# Substitutions in a nanobody directed at a bacterial DUF5606 protein

The surface covered by the nanobody was a stretch of strands, loops and short helical segments on a bacterial DUF5606 domain-containing protein, where hydrophobic side chains lay among polar and charged ones. None of the binders was made or assayed; structures and binding effects alike were predictions.

Target sequence: MEFNKIIAVTGKPGLFEILSQTKTGVIVKSIVDGKRFPITATHNVSLLENIAIYTYEEEVPLAKIFKNIADKEDNKEAISHKESAAKLTEYFSEILPDFDEERVYASNIKKVIQWYNTLAKANFDFNTLAVEAVTAEEEE

Starting nanobody: QLQLVESGGGLVQAGGSMRLSCAASRNISGLIMGWHRQAPGKQRELVAKIVREFPFYADSVKGRFTISRDNTKNTVYLQMNSLKVEDTAVYYCAAENQFGWETYWGQGTQVTVSS

Predicted starting complex, target first:
Amino acid sequence: MEFNKIIAVTGKPGLFEILSQTKTGVIVKSIVDGKRFPITATHNVSLLENIAIYTYEEEVPLAKIFKNIADKEDNKEAISHKESAAKLTEYFSEILPDFDEERVYASNIKKVIQWYNTLAKANFDFNTLAVEAVTAEEEE
Amino acid sequence: QLQLVESGGGLVQAGGSMRLSCAASRNISGLIMGWHRQAPGKQRELVAKIVREFPFYADSVKGRFTISRDNTKNTVYLQMNSLKVEDTAVYYCAAENQFGWETYWGQGTQVTVSS
């Protein structure tokens, strides 16, 4: 499973892997249940490798955020995305302490955590995302 | 801010071909690029979009139109073949930020297909 082929589709739960190109779009496979179906121009898709989270200084790629969560959780699932907005935000503050609270909403945080858990349940190898993770515990 | 400038439009006879270009003011590699069109008295509709290297087409143009991108030139193209009178419209370039839900639009270029 290659991270650069993973998409989210608006209105469809879960994550999908692009398998092949068609004349009008792509064929995907659900990471959750393995079902295959076409994605067309009428669908709103997000390619996870191109998603970044706003911080006060810069935009941080989703892949790095996933690696940080995986390092914290020993590649296991994080907290449930069904936790309260307050708990999800507190958790996310430990992962990305300087996220831009004016541009990153609780619903975005919920999606990020839900996507991470979907990949973790599918046994995605988070070590493939980056060579090294930068930790908040680096000495000053 | 991202600026998009379309070019390549004009008058063409039915059955002919035309290539539209869209120049972006900065890097487009992480953006969904697309072409929309608006015929007189109609709503703007998606014609094609490209997510990284994966193109998506409206049913009305499949097999006739090809979208492509050149990230090194920050440019998106629409090759239009076998043009029909109903393809007459103002064509708009669009760029979508995949997480910020922001869409940027060009000013449009007129395509007129005469019979």

Residues were numbered sequentially along each chain, without an antibody numbering scheme. Each variant was built on and compared with the reference, the best design up to that point, and its substitutions were carried forward only if it became the new reference.

## 1. K49R

In CDR2, K49 lay against target A41 and hydrogen-bonded to the backbone of target H43. The consequence of K49R was that predicted binding worsened. Arginine only grazed target H43 and N44, and the contact with target V45 passed from binder V51 to F56. Since the charge was conserved, the fit of lysine's smaller tip probably mattered.

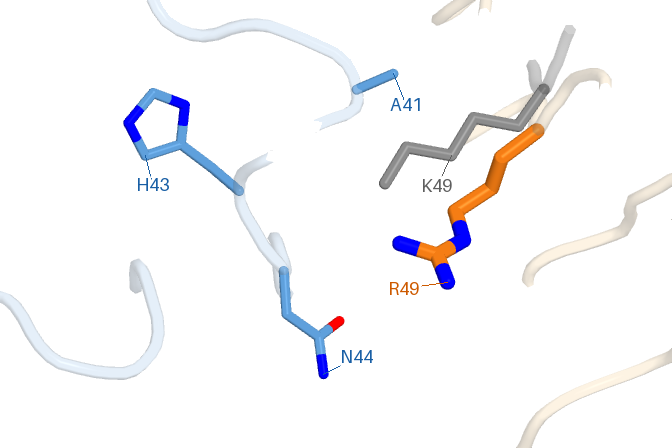
K49R, with the old side chain in gray, the new one in orange, and target A41, H43 and N44 in blue. Throughout, dashed lines are the polar contacts of just the one model drawn; the discussion ignores those that don't recur across predictions.

## 2. S29G and Y57N

S29 in CDR1 brushed target N50, while Y57 in CDR2 shared a backbone-to-backbone hydrogen bond with target T24. With the reference as the baseline, S29G and Y57N lowered predicted affinity. G29 made no lasting contact, N57 bonded to the backbone of target K23 instead, and binder Q98 lost its bond to target L47. The disturbed hydrogen bonds may have been responsible, although neither substitution was isolated.

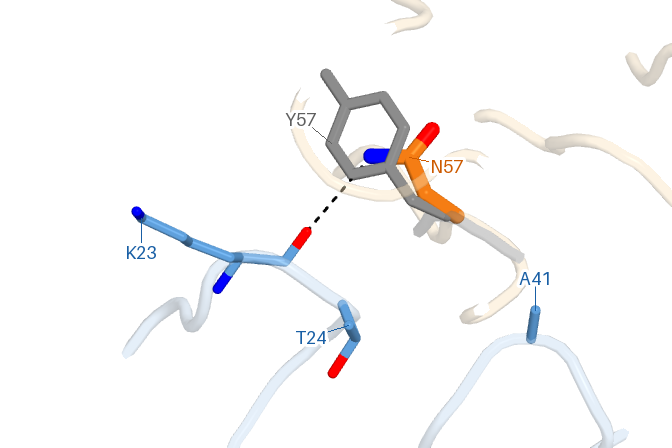
Y57N beside target K23, T24 and A41.

## 3. G30R

G30 in CDR1 scarcely reached target N50. By the model's reckoning, the G30R variant was a stronger binder, and it became the reference. Arginine rested against N50, suggesting that a long side chain could cover helical surface that glycine had left bare.

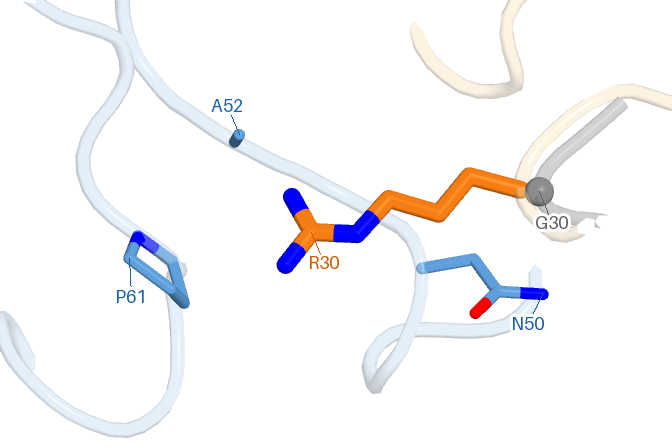
G30R with target N50, A52 and P61.

## 4. F56M

F56 in CDR2 sat against target G25, V26, I39, T40 and A41. When it was replaced by methionine, modelled binding worsened. M56 kept most of these neighbors but lost V26, while binder V51 gained target L47. A flexible chain probably filled this patch less well than a flat ring.

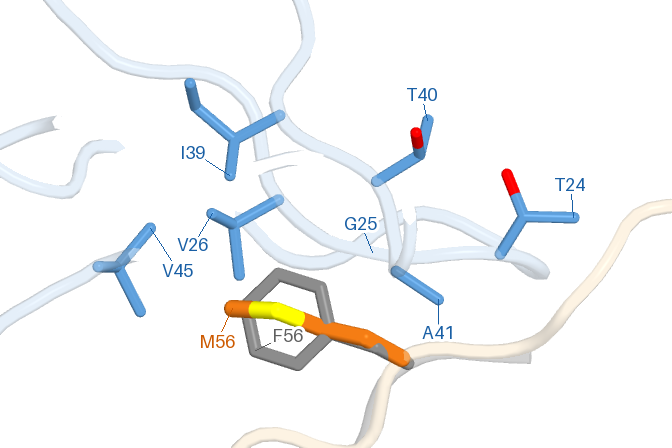
F56M among target G25, V26, I39, T40 and A41.

## 5. N97S

N97 in CDR3 made only glancing contact with target Y54. Relative to the reference, N97S kept predicted affinity at baseline and was not retained. Serine had no steady partner, so the original contact had probably contributed little.

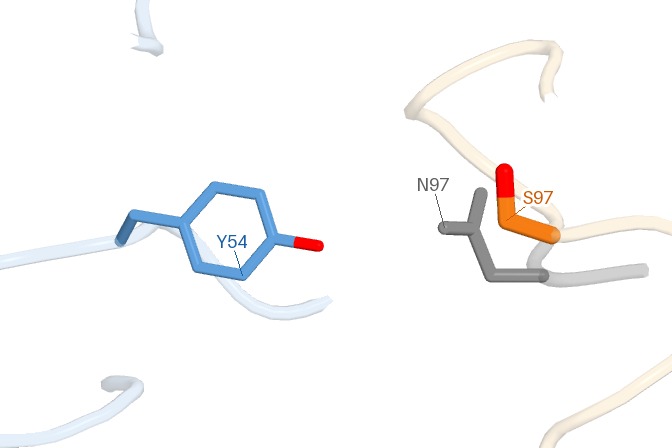
N97S near target Y54.

## 6. I32L

I32 in CDR1 lay just within reach of target V45. The I32L variant was computed to be about as good a binder as the reference. Leucine remained equally marginal, while binder V51 moved its contact from target V45 to L47 and binder Q98 ceased to lean on L47. These small exchanges apparently cost little overall.

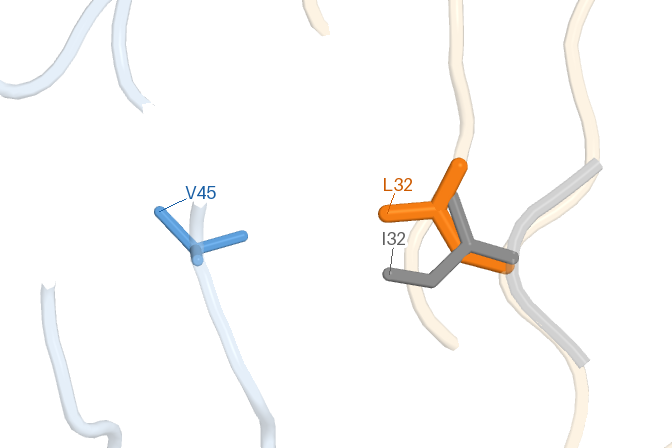
I32L next to target V45.

## 7. W101E

W101 in CDR3 covered target I53, Y54 and N108. On its substitution by glutamate, predicted binding held. E101 touched target Y105 and hydrogen-bonded to N108; binder Q98 gained target I51, and binder R52 lost its packing against target E49. Either the new contacts compensated or the large ring had been worth little.

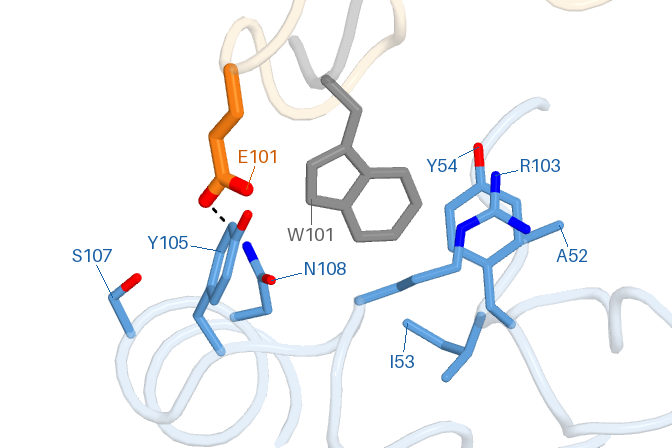
W101E with target I53, Y54, Y105 and N108.

## 8. R30N and R52T

R30 rested on target N50, while R52 in CDR2 bonded to the backbone of target N4, lay against L47 and E49, and formed a salt bridge with E49. Against the reference, R30N and R52T sharply lowered predicted affinity. N30 still met target N50, but T52 kept only L47. Losing the polar contacts of R52 without replacement was a plausible cause, although shortening residue 30 may also have contributed.

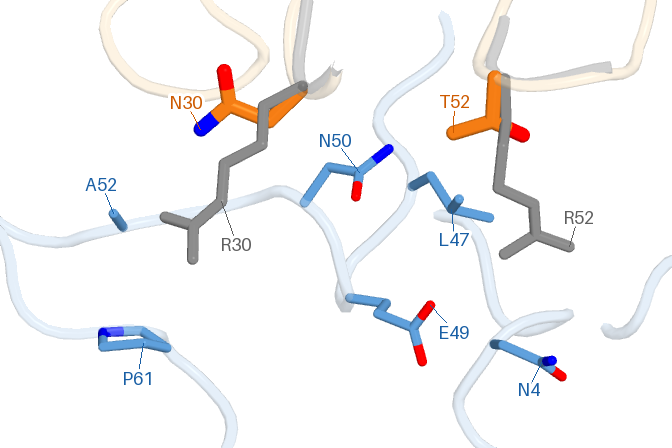
R52T and R30N with target N4, L47, E49 and N50.

## 9. K49D and R52K

Both substitutions fell in CDR2, where K49 engaged target A41 and H43, and R52 engaged target N4, L47 and E49. The model judged the double variant a far weaker binder than the reference. It could not be placed reliably on the target, so no contacts explained the result. Shortening residue 49 and reversing its charge was a suspect, but could not be separated from R52K.

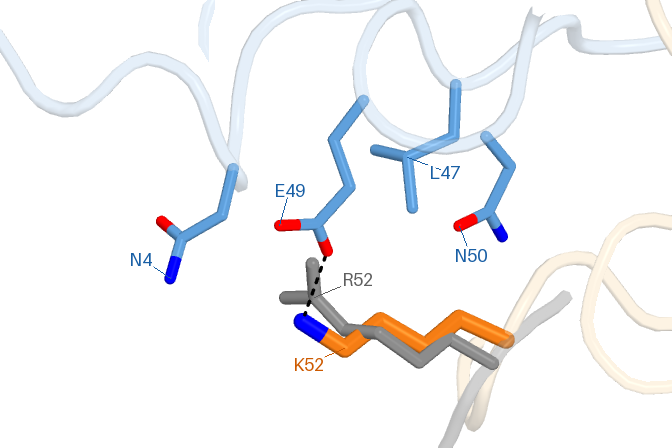
R52K with target N4, L47, E49 and N50.

## 10. S29M

S29 had only a slight contact with target N50. Under S29M, expected binding held, leaving the reference in place. Methionine reached target E138 in the acidic C-terminal tail, a probably mobile segment with little to offer a hydrophobic side chain.

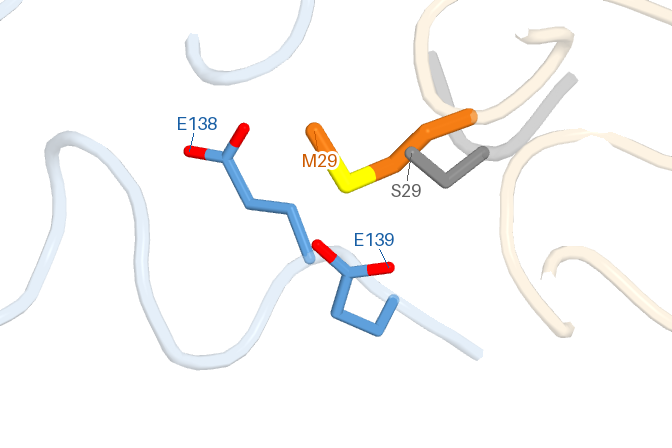
S29M beside target E138 and E139.

## 11. F54Y and W101G

Binder F54 in CDR2 lay on the strand residues I18, Q21 and V26 of the target, and binder W101 on target I53, Y54 and N108. Compared with the reference, F54Y and W101G raised predicted affinity, and both were carried forward alongside G30R.

The new tyrosine kept the same neighbors, whereas G101 made no steady contact. Binder R30 and R52 also lost their packing against target N50 and E49, respectively, so the contacts did not explain the gain. The hydroxyl may have suited a partly polar site, or glycine may have relaxed CDR3; neither was examined alone.

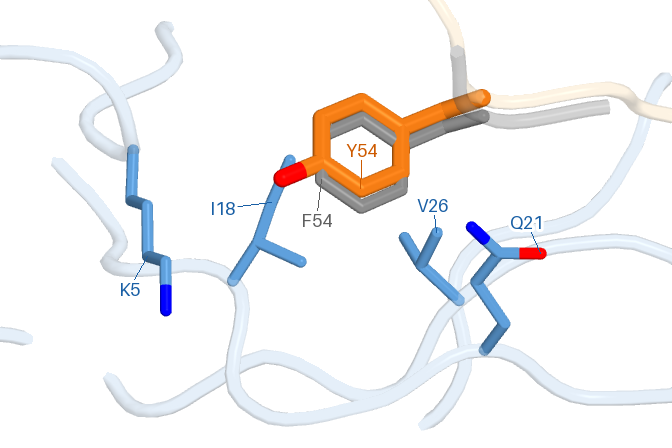
F54Y against target K5, I18, Q21 and V26.

## 12. K49L

In the new reference, K49 leaned on target A41 and hydrogen-bonded to the backbones of both A41 and H43. By the model's estimate, K49L gave a much weaker binder. Leucine merely skimmed target H43 and V45, and added contacts from binder P55 and F56 evidently did not compensate. Its side chain could donate no hydrogen bond, which, together with K49R, pointed to a need for a precisely placed donor.

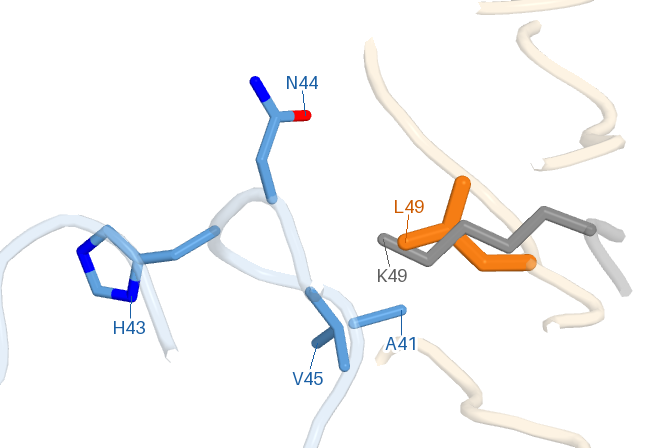
K49L with target A41, H43, N44 and V45.

## 13. I32G and F56I

I32 grazed target V45, and F56 occupied the patch formed by target G25, V26 and I39 to A41. With I32G and F56I together, predicted binding worsened greatly. G32 had no stable contact, I56 lost target V26 and I39, and binder K49 lost its hold on A41. The branched isoleucine probably fitted poorly, although glycine could also have loosened CDR1.

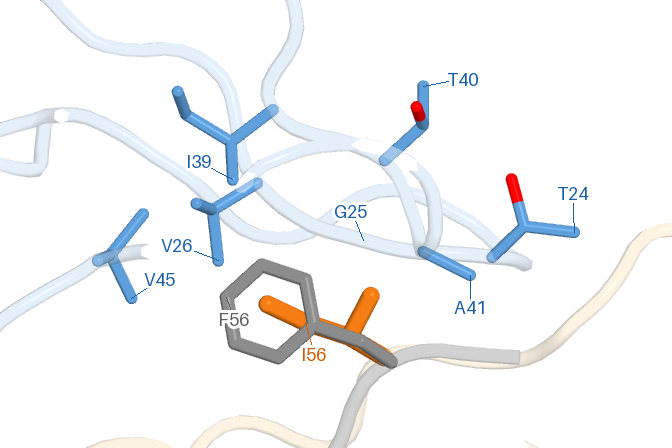
F56I among target G25, V26, I39, T40 and A41.

## 14. F56N

F56N put a small amide in place of the ring spanning target G25, V26 and I39 to A41. Computed affinity fell far below that of the reference. N56 bonded to the backbone of target I39 and still touched T40 and A41, but left G25 and V26, while binder Y57 lost its backbone bond to target T24. The new hydrogen bond seemed a poor exchange for buried nonpolar surface.

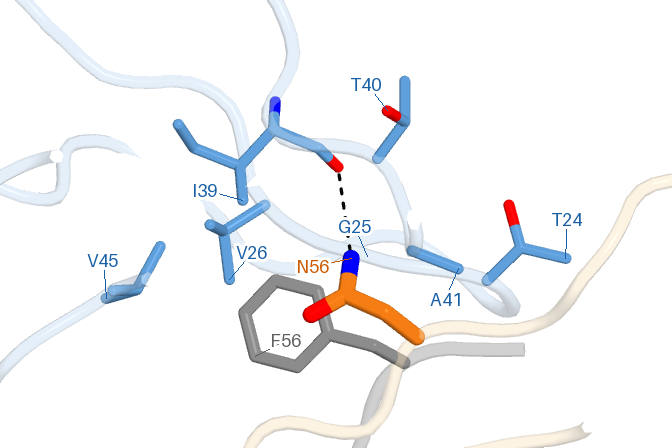
F56N with target T24, G25, V26, I39, T40 and A41.

## 15. F56I and F99Y

F56 covered the same patch, while F99 in CDR3 nestled among target I51, I53, N108, K111, V112 and W115. The variant bearing F56I and F99Y was predicted to bind far more weakly than the reference. I56 again lost target V26 and I39, and binder K49 again released A41. Y99 lost the target's helical residues K111, V112 and W115. A hydroxyl may have been unwelcome in this largely hydrophobic pocket, but F56I could have accounted for the decline.

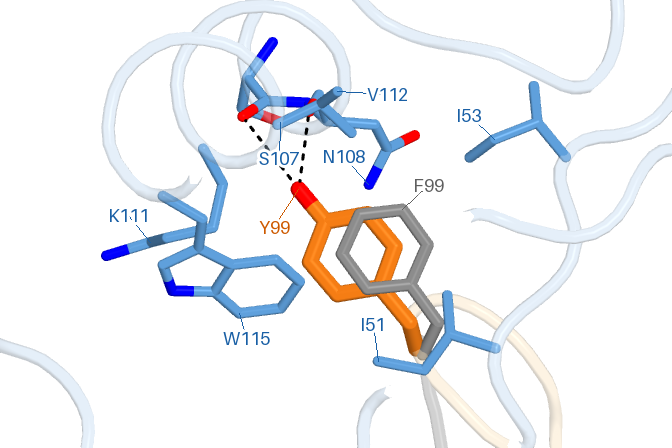
F99Y among target I51, I53, N108, K111, V112 and W115.

## 16. S29T

S29 still lay at the fringe of target N50. Following S29T, modelled binding held, and serine was kept. Threonine made the same faint contact, and binder R30 settled back onto N50. As with methionine, the result suggested a peripheral position.

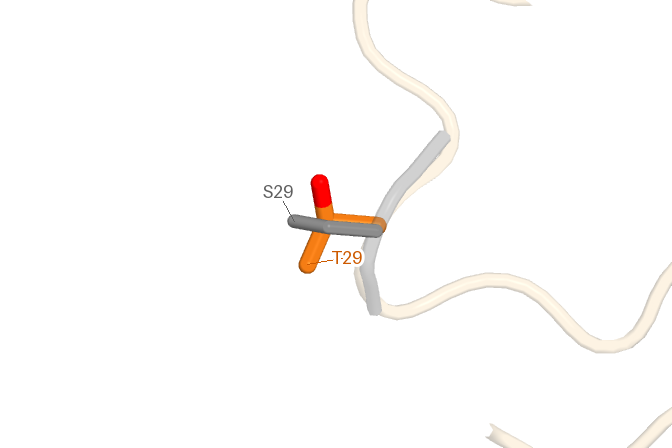
S29T, with no target residue close enough to be drawn.

## 17. R52G and G100Y

R52 bonded to the backbone of target N4, touched N4 and L47, and formed its salt bridge with E49, whereas G100 in CDR3 had no regular partner. With the reference as the baseline, R52G and G100Y raised predicted affinity, and both were retained.

Y100 hydrogen-bonded to the backbones of target A52 and Y54 and lay against target Y54 and N108. Binder E102 gained a bond to target Y54, the backbone of binder F99 bonded to target N108, and binder R30 regained N50. Meanwhile, G52 only brushed target L47 and N50, and binder Q98 lost its bonds to target S46 and L47. The new CDR3 contacts plausibly outweighed these losses, although the two substitutions were never separated.

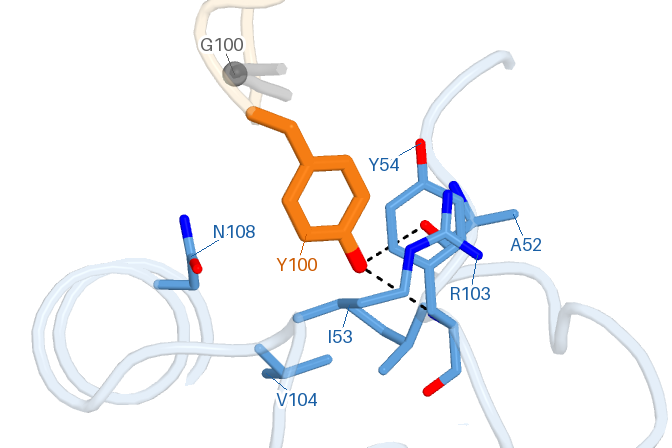
G100Y against target A52, I53, Y54 and N108.

## The resulting interface

The best design overall was variant 17, which carried G30R, R52G, F54Y, G100Y and W101G. It was predicted to bind far better than the starting nanobody, and its interface was modelled with confidence.

Final nanobody: QLQLVESGGGLVQAGGSMRLSCAASRNISRLIMGWHRQAPGKQRELVAKIVGEYPFYADSVKGRFTISRDNTKNTVYLQMNSLKVEDTAVYYCAAENQFYGETYWGQGTQVTVSS

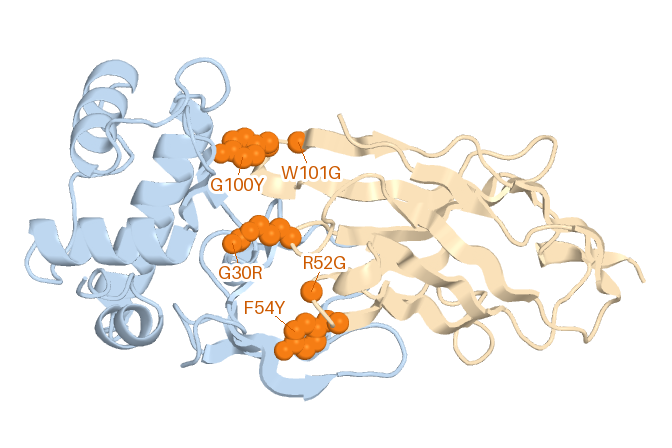
The final complex, with the target in pale blue, the binder in pale orange, and side chains that differ from the start as orange spheres.

In CDR2, the predictions favored lysine at 49, bonded to the backbones of target A41 and H43, and phenylalanine at 56, reaching both target V26 and I39. These preferences were the best supported, because single substitutions isolated them. Around them, the best design kept an aromatic ring at 54 over target I18, Q21 and V26, and the backbone bond from Y57 to target T24.

Elsewhere, the predictions favored arginine at 30 beside target N50 and, on the evidence of paired substitutions, phenylalanine at 99 in the hydrophobic pocket and tyrosine at 100 along the target strand from A52 to Y54. Binder positions 29, 32, 97 and 101 tolerated the single substitutions tried, with no predicted gain. The changes to avoid were replacing K49, even with arginine, and putting a non-aromatic residue at 56; giving up R52 was favorable only as glycine accompanied by Y100.